Q: The target is a type II toxin-antitoxin system PemK/MazF family toxin: MKGDIVFVRFPYTDMTNAKPRPALVLHEEKDEVVLAYISSRVPIVPTKTDVLVLRSDSFFEATGLKRDSVIKLSVLATLKKWFIEGLFGEADGTLRHEINTKLALCYRL

The starting nanobody, numbered sequentially along its chain, is: QLQLVESGGGLVQAGGSMRLSCAASRNVSRDTVGWHRQAPGKQRELVAKIVLDLTFYADSVKGRFTISRDNTKNTVYLQMNSLKVEDTAVYYCAALISPNRRTYWGQGTQVTVSS

Predicted structure:
């Protein structure tokens, strides 16, 4: 489950829209997962906590995503596993390397 | 190319048990595998699915049916207990493969529950 890109229904995040969204699993406990948000709103100027996942990237196919996307490592949630509704795909070794580099930069104390 | 072959269907008395098997032509541990059923005159409905190590059930079968997976045999099972006449249907195995999200279907197996 760690490194998987899952289809998640986020509670209480949008009173007008309850549609499930892609998210990256960063950590798994017995009953819970820590997720990073994935958005299709790719910023013109990505922040240092943004990881681009573009259709041109070699690692894009493994993710199961359909559009250019951004993993927002600054936007995390801890949710019960039952909010997971499906599996898109996974971050491969190349994408995991970039994610881990940015996680270290973001969360080093 | 993924092939799915269902087995284990047949005639069973109400209150009885039956186990369906879905043999896959390759490992499906990373795919979403599920059982659907279609009764005469009704739409096909999801019965149960397994996503990674998570299981999901239709309300009508919760507590009576159990989906499981044996990755060493590339096989997904549906254990059906406390069967009711309304469980009579053709049961289909389906796999949604990751990452391309294409769905593959088996040919189906008839389950008939008599009173």
């Amino acid at each position: 489950m760690k490194g998987d890109i899952v289809f998640v229904r986020f509670p209480y995040t949008d009173m007008t829209n309850a549609k499930p969204r892609p998210a990256l699993v960063l950590h798994e406990e017995k009953d819970e997962v820590v997720l990073a948000y994935i958005s299709s709103r790719v910023p013109i100027v990505p922040t240092k906590t943004d990881v681009l996942v573009l259709r041109s990237d070699s690692f894009f196919e493994a993710t199961g995503l359909k559009r250019d996307s951004v993993i927002k490592l600054s936007v995390l949630a801890t949710l019960k596993k039952w909010f997971i509704e499906g599996l898109f795909g996974e971050a491969d070794g190349t994408l995991r390397h970039e994610i881990n580099t940015k996680l270290a930069l973001c969360y080093r104390l | 190319q993924l092939q799915l072959v269902e087995s284990g269907g047949g005639l069973v008395q109400a209150g009885g048990s039956m186990r369906l098997s879905c043999a896959a032509s390759r490992n499906v541990s990373r795919d979403t595998v599920g059982w659907h059923r279609q009764a005469p005159g009704k739409q096909r409905e999801l019965v149960a699915k397994i996503v990674l190590d998570l299981t999901f059930y239709a309300d009508s079968v919760k507590g009576r049916f159990t989906i499981s997976r044996d990755n060493t045999k590339n096989t997904v099972y549906l254990q059906m207990n406390s069967l009711k006449v309304e469980d009579t249907a053709v049961y289909y195995c389906a796999a949604l493969i990751s990452p391309n999200r294409r769905t593959y279907w088996g040919q189906g197996t008839q389950v008939t529950v008599s009173s």

A: All structures and binding effects here come from a computer model, and none is measured.

Q: What does S98V, in the binder's CDR3, do?

A: Predicted binding is weaker. S98 hydrogen-bonds to the backbone of target F88, and valine has no hydroxyl to do the same, which may be why the mutant has no reliable pose. The start remains the working design.

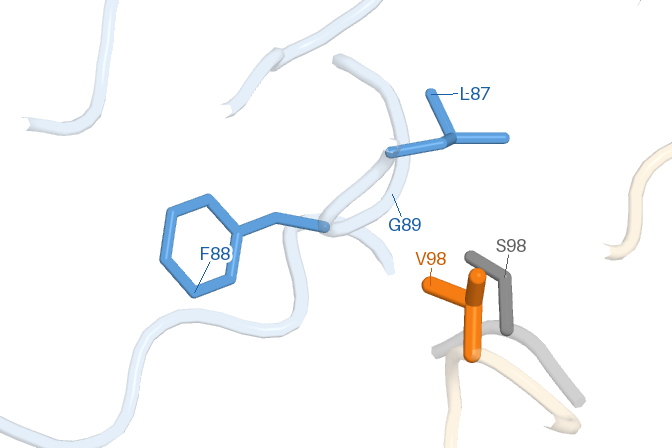
S98V is laid onto the earlier pose near target L87, F88 and G89, with the old side chain gray, the new one orange and target residues blue. The close-ups each come from a single predicted structure, whose polar contacts are dashed; some don't hold up in repeat predictions, and the text doesn't count them.

Q: What about S98V together with T32N in CDR1?

A: The pair gives a predicted gain and becomes the working design. T32 only grazes target L87, whereas N32 lies against target E85 and hydrogen-bonds with it, including backbone to backbone. V98 rests on target F7, G86 and F88.

The pose shifts too. Binder R30 gives up salt bridges with target D4 and E90 for packing on L87 and backbone bonds to L87 and F88, while binder K49 loses its bond to the E85 backbone. Since S98V alone is unfavorable, N32 plausibly supports a new alignment along the target's strand in which valine fits, though T32N is not tested alone.

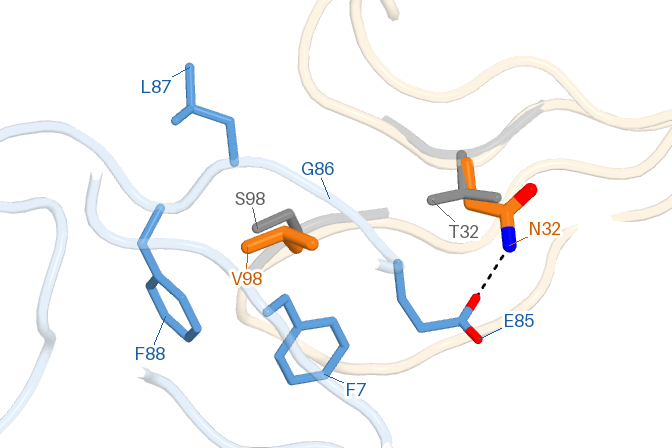
T32N and S98V are shown with target F7 and E85 to F88, the old binder laid onto the new pose.

Q: How does L54F in CDR2 fare?

A: It ranks worse. L54 sits against target M1 and K81, where a broader, rigid ring may fit less well, although the phenylalanine cannot be placed with confidence.

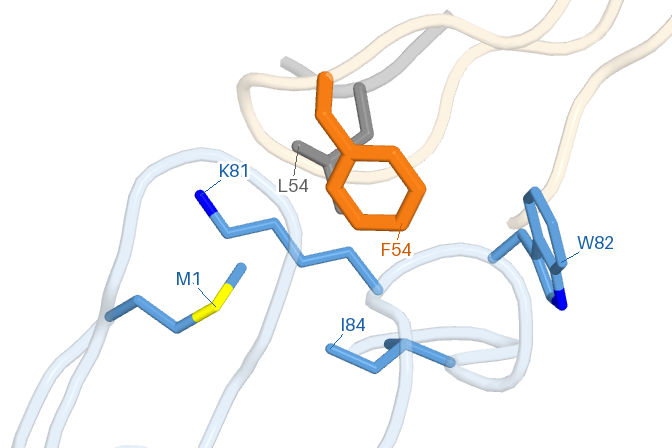
L54F is shown with target M1, K81, W82 and I84.

Q: And R30M in CDR1 with R101I in CDR3?

A: That is a large predicted loss, with no dependable pose. R30 holds target L87 and F88, while R101 leans on target F7 and hydrogen-bonds to the P20 backbone. Both replacements remove a charged hydrogen-bond donor, and their effects cannot be separated.

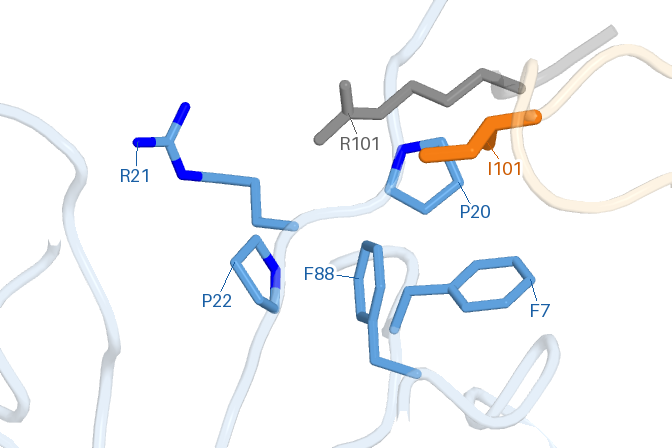
R101I is shown with target F7, P20, R21, P22 and F88.

Q: What happens with F56E in CDR2 plus V98I?

A: Predicted binding is much weaker, and the pose is uncertain. F56 lies on target K81 and W82 in a helix, and V98 on the strand residues F7, G86 and F88. Putting a charge in place of the ring, crowding the valine's site, or both could be responsible.

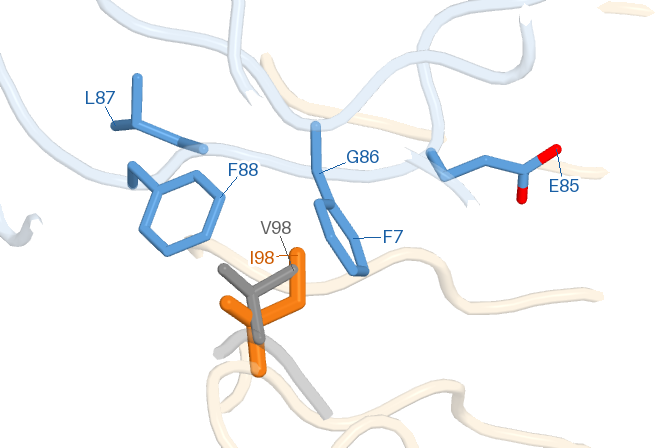
V98I is shown with target F7 and E85 to F88.

Q: What about F56Q alone?

A: It ranks far worse. Glutamine's placement is unresolved, but a flexible polar amide is probably a poor substitute for a ring that covers target W82 and the hydrocarbon stem of K81.

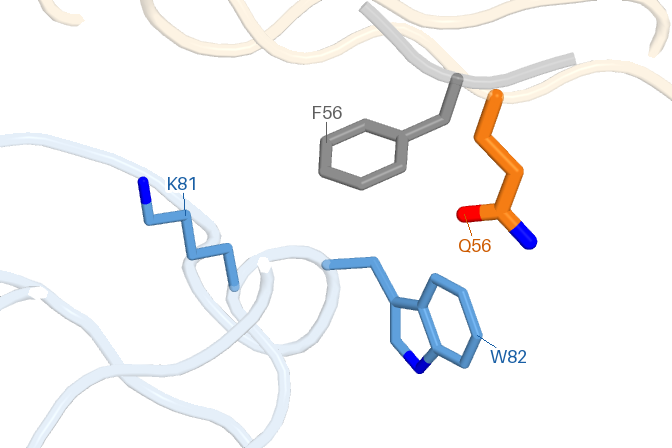
F56Q is shown beside target K81 and W82.

Q: How do K49L in CDR2 and L96Y in CDR3 do together?

A: They are computed to be strongly unfavorable, leaving no trustworthy pose. In the working design, K49 lies along target W82, hydrogen-bonds to its backbone and forms a salt bridge with E85, while L96 contacts target F7 and E85. Leucine cannot make lysine's polar bonds, and tyrosine needs more room than leucine, so either change could explain it.

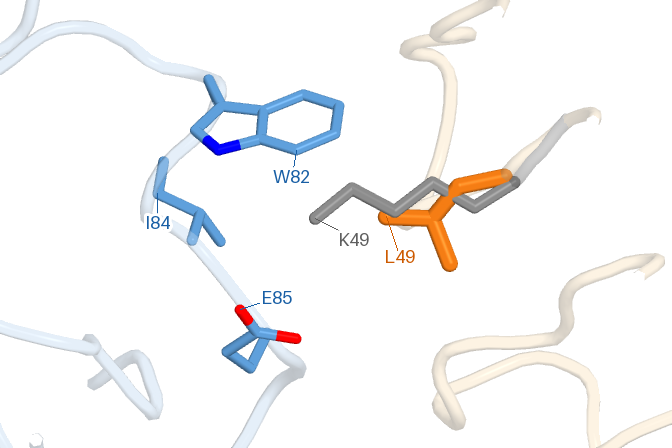
K49L is laid onto the earlier pose beside target W82, I84 and E85.

Q: What does L54K do?

A: It brings a large predicted loss. Leucine offers target M1 and K81 a nonpolar surface, whereas lysine would put a positive charge near that of K81. Repulsion is plausible, though there is no reliable pose to confirm it.

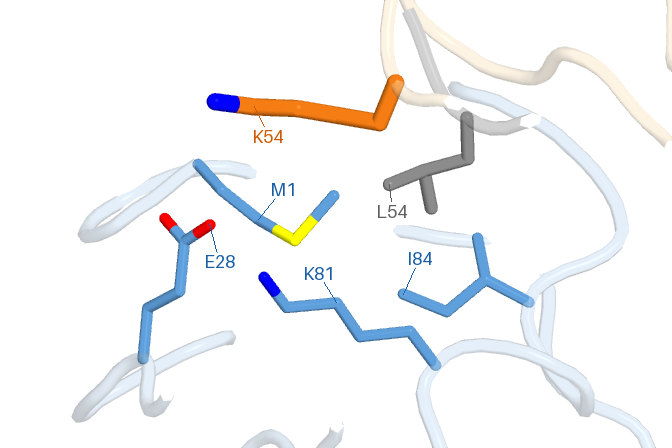
L54K is shown with target M1, E28, K81 and I84.

Q: And F56Y combined with V98L?

A: This mutant ranks far worse and cannot be placed confidently. Both changes look conservative, but each enlarges a side chain already in contact: F56 with target K81 and W82, and V98 with target F7, G86 and F88. Either site may lack spare room.

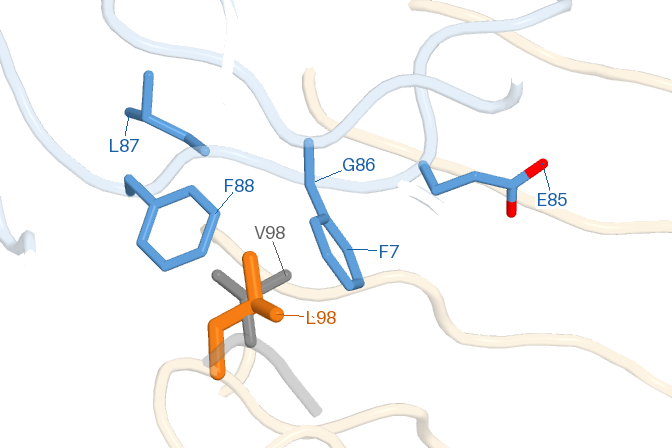
V98L is shown with target F7 and E85 to F88.

Q: What does F56Y do by itself?

A: Predicted binding is weaker, though by less than with the pair, which suggests that V98L adds a cost there. The pose is again uncertain. Tyrosine keeps the ring and loses less than glutamine does, consistent with target K81 and W82 preferring an aromatic partner without a polar tip.

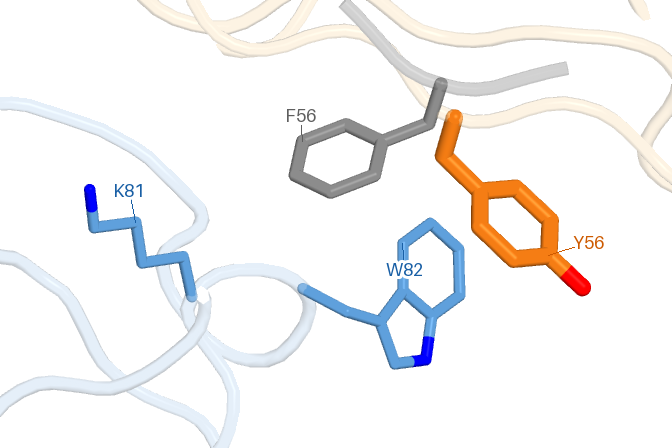
F56Y is shown beside target K81 and W82.

Q: What about P99G in CDR3?

A: It gives a large predicted gain and joins the working design. P99 presses on target K66 and F88, while glycine only brushes F7 and F88, and binder R101 also loses its packing on F7. The contacts therefore don't explain the gain. One possibility is that removing proline's backbone constraint lets the loop seat the neighboring V98 more comfortably.

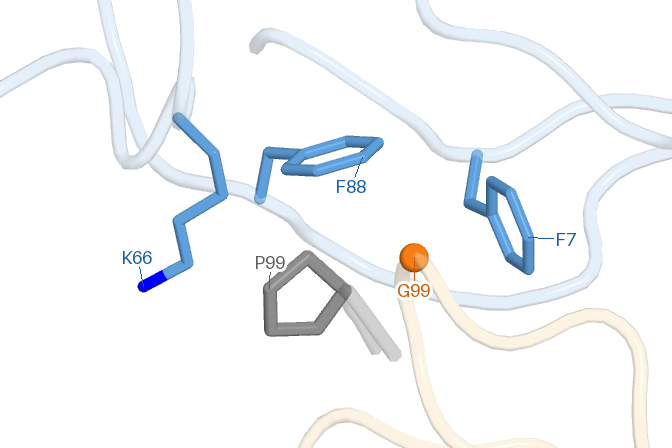
P99G is shown with target F7, K66 and F88.

Q: How does R101G fare on that background?

A: It is computed to be favorable and is carried forward. R101 now lies against target K19, bringing two positive charges together. Glycine makes only a glancing contact with target F7, so the benefit probably comes from relieving that repulsion, perhaps helped by a more flexible loop.

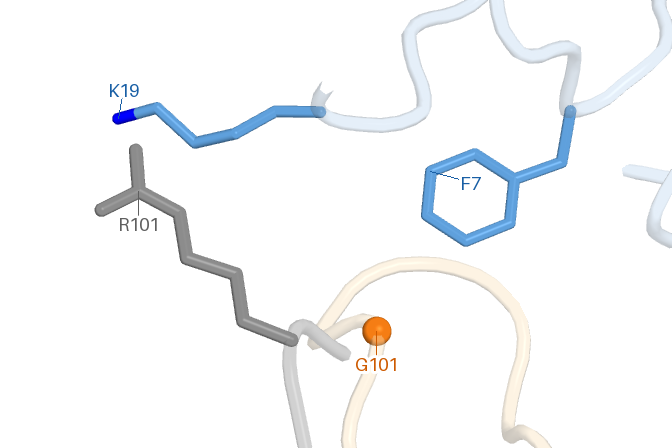
R101G is shown with target F7 and K19.

Q: What happens with V98W?

A: Predicted binding is much weaker. V98 now nestles among target F7, G86, L87 and F88. The tryptophan mutant finds no convincing pose, and its double ring is probably too big for the site, in line with the apparent cost of leucine.

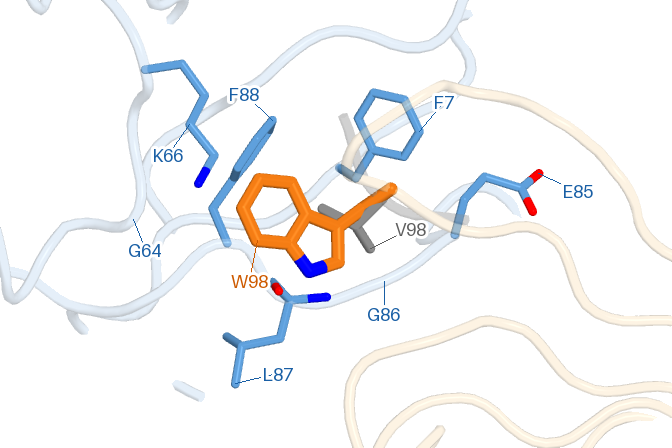
V98W is shown with target F7, G64, K66 and E85 to F88.

Q: And K49M?

A: The result is a large predicted loss. K49 uses both parts of its side chain, apparently laying its stem on target W82 while its amine bonds to that residue's backbone. Methionine can mimic only the stem, so the amine seems important, although the mutant's own contacts are unresolved.

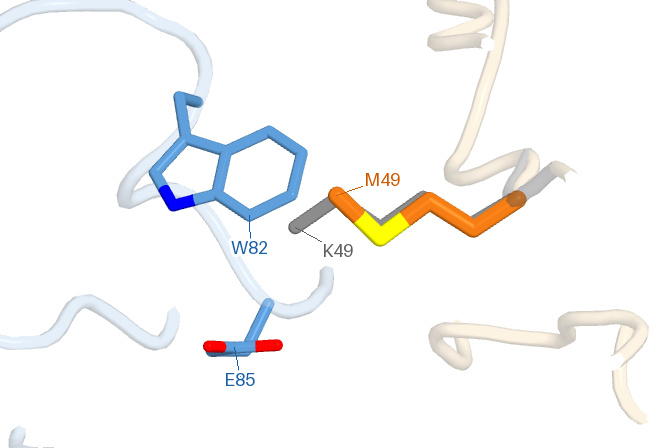
K49M is laid onto the earlier pose beside target W82 and E85.

Q: What does I97V in CDR3 do?

A: It ranks about the same, and the working design keeps I97. Either residue only skims target F7, so trimming a carbon presumably takes little from the interface.

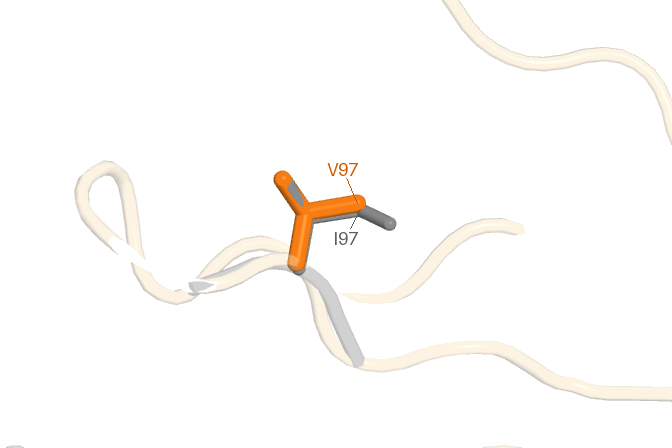
I97V is shown with no target residue close enough to draw.

Q: How about V51N in CDR2?

A: It is computed to be strongly unfavorable. V51 sits against target I84 and E85. Asparagine has no reliable placement, but it would likely bring a polar amide against the nonpolar I84, giving up bonds to water with little in return.

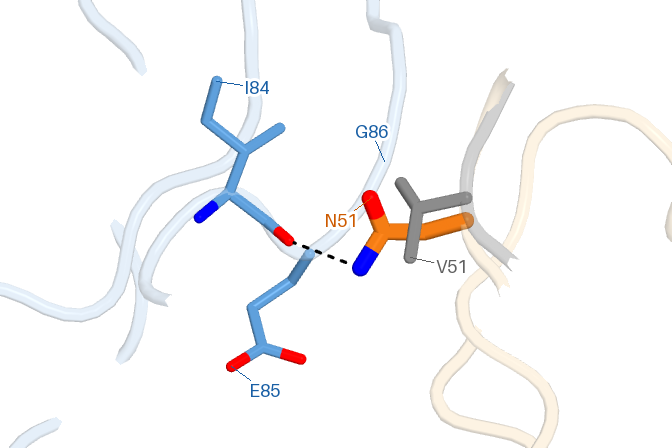
V51N is shown with target I84, E85 and G86.

Q: What about R30L with K49N?

A: The pair ranks far worse, and its pose is uncertain. R30 bonds to the backbone of target L87 and F88, and K49 to that of W82, which the shorter asparagine may not reach. The K49M result makes position 49 a reasonable suspect, but this mutant cannot apportion the loss.

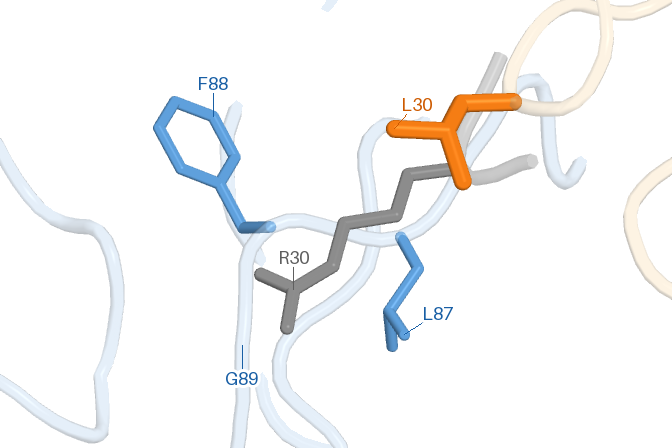
R30L is shown with target L87, F88 and G89.

Q: And R30S alone?

A: Predicted binding is essentially unchanged, so R30 stays. Serine drops the hydrogen bond to target F88 but keeps both the packing and the backbone-to-backbone bond with L87. This suggests that the main chain matters more here than arginine's length or charge.

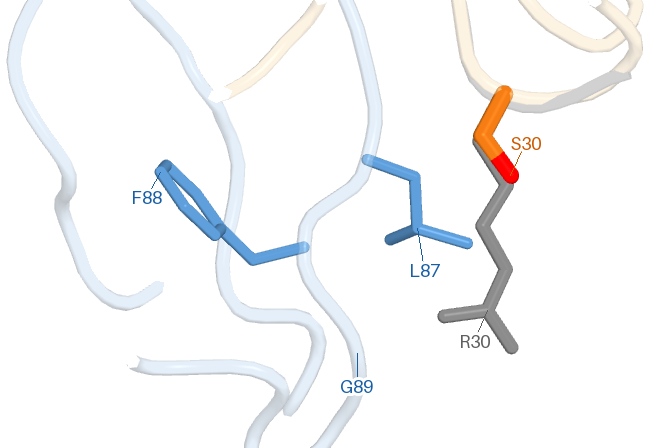
R30S is shown with target L87, F88 and G89.

Q: What does L52Y in CDR2 do?

A: It is computed to be about neutral and is not kept. L52 touches target L87, while tyrosine also spreads over M1, V6 and G86, and binder L54 picks up target I84. The contacts don't explain why this wider footprint brings no predicted gain.

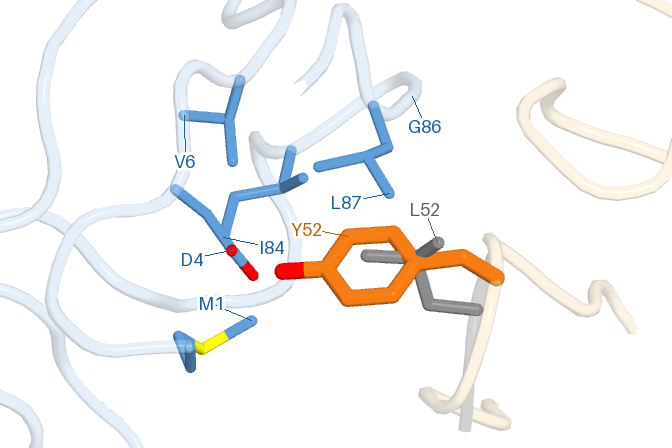
L52Y is shown with target M1, D4, V6, I84, G86 and L87.

Q: Which design ranks best overall?

A: The working design carrying T32N, S98V, P99G and R101G. It ranks far better than the start, and its interface is predicted with confidence: QLQLVESGGGLVQAGGSMRLSCAASRNVSRDNVGWHRQAPGKQRELVAKIVLDLTFYADSVKGRFTISRDNTKNTVYLQMNSLKVEDTAVYYCAALIVGNGRTYWGQGTQVTVSS

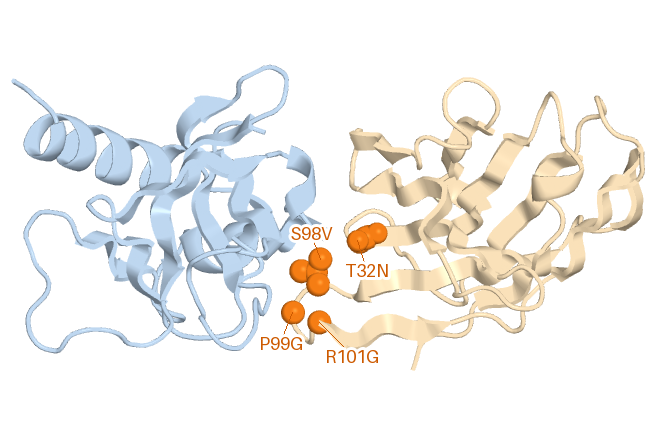
The whole final complex shows the target in pale blue and the binder in pale orange, with side chains that differ from the start as orange spheres.

Q: So what does this target want from a binder?

A: The predictions favor a binder that pairs its backbone with the target strand from E85 to F88. Binder positions 30 and 32 do this, with arginine or serine serving at 30 and asparagine at 32 engaging target E85.

Around that strand they favor aliphatic side chains: binder V51 against target I84 and E85, L96 against F7 and E85, and V98 among F7, G86, L87 and F88. Valine at 98 is favored only in the company of N32, and every mutant that enlarges it ranks far worse.

At the target's helix, K81 and W82 are best matched by leucine at binder position 54, phenylalanine at 56 and lysine at 49, with framework L46 also resting on W82. Toward the edge of the interface, glycine is preferred to proline at binder position 99 and to arginine at 101, while 52 tolerates tyrosine and 97 valine.

The predictions argue against polar replacements at binder positions 51 and 56, removing the amine at 49, extra bulk at 54 or 98, and positive charge at 54 or 101, close to target K81 and K19.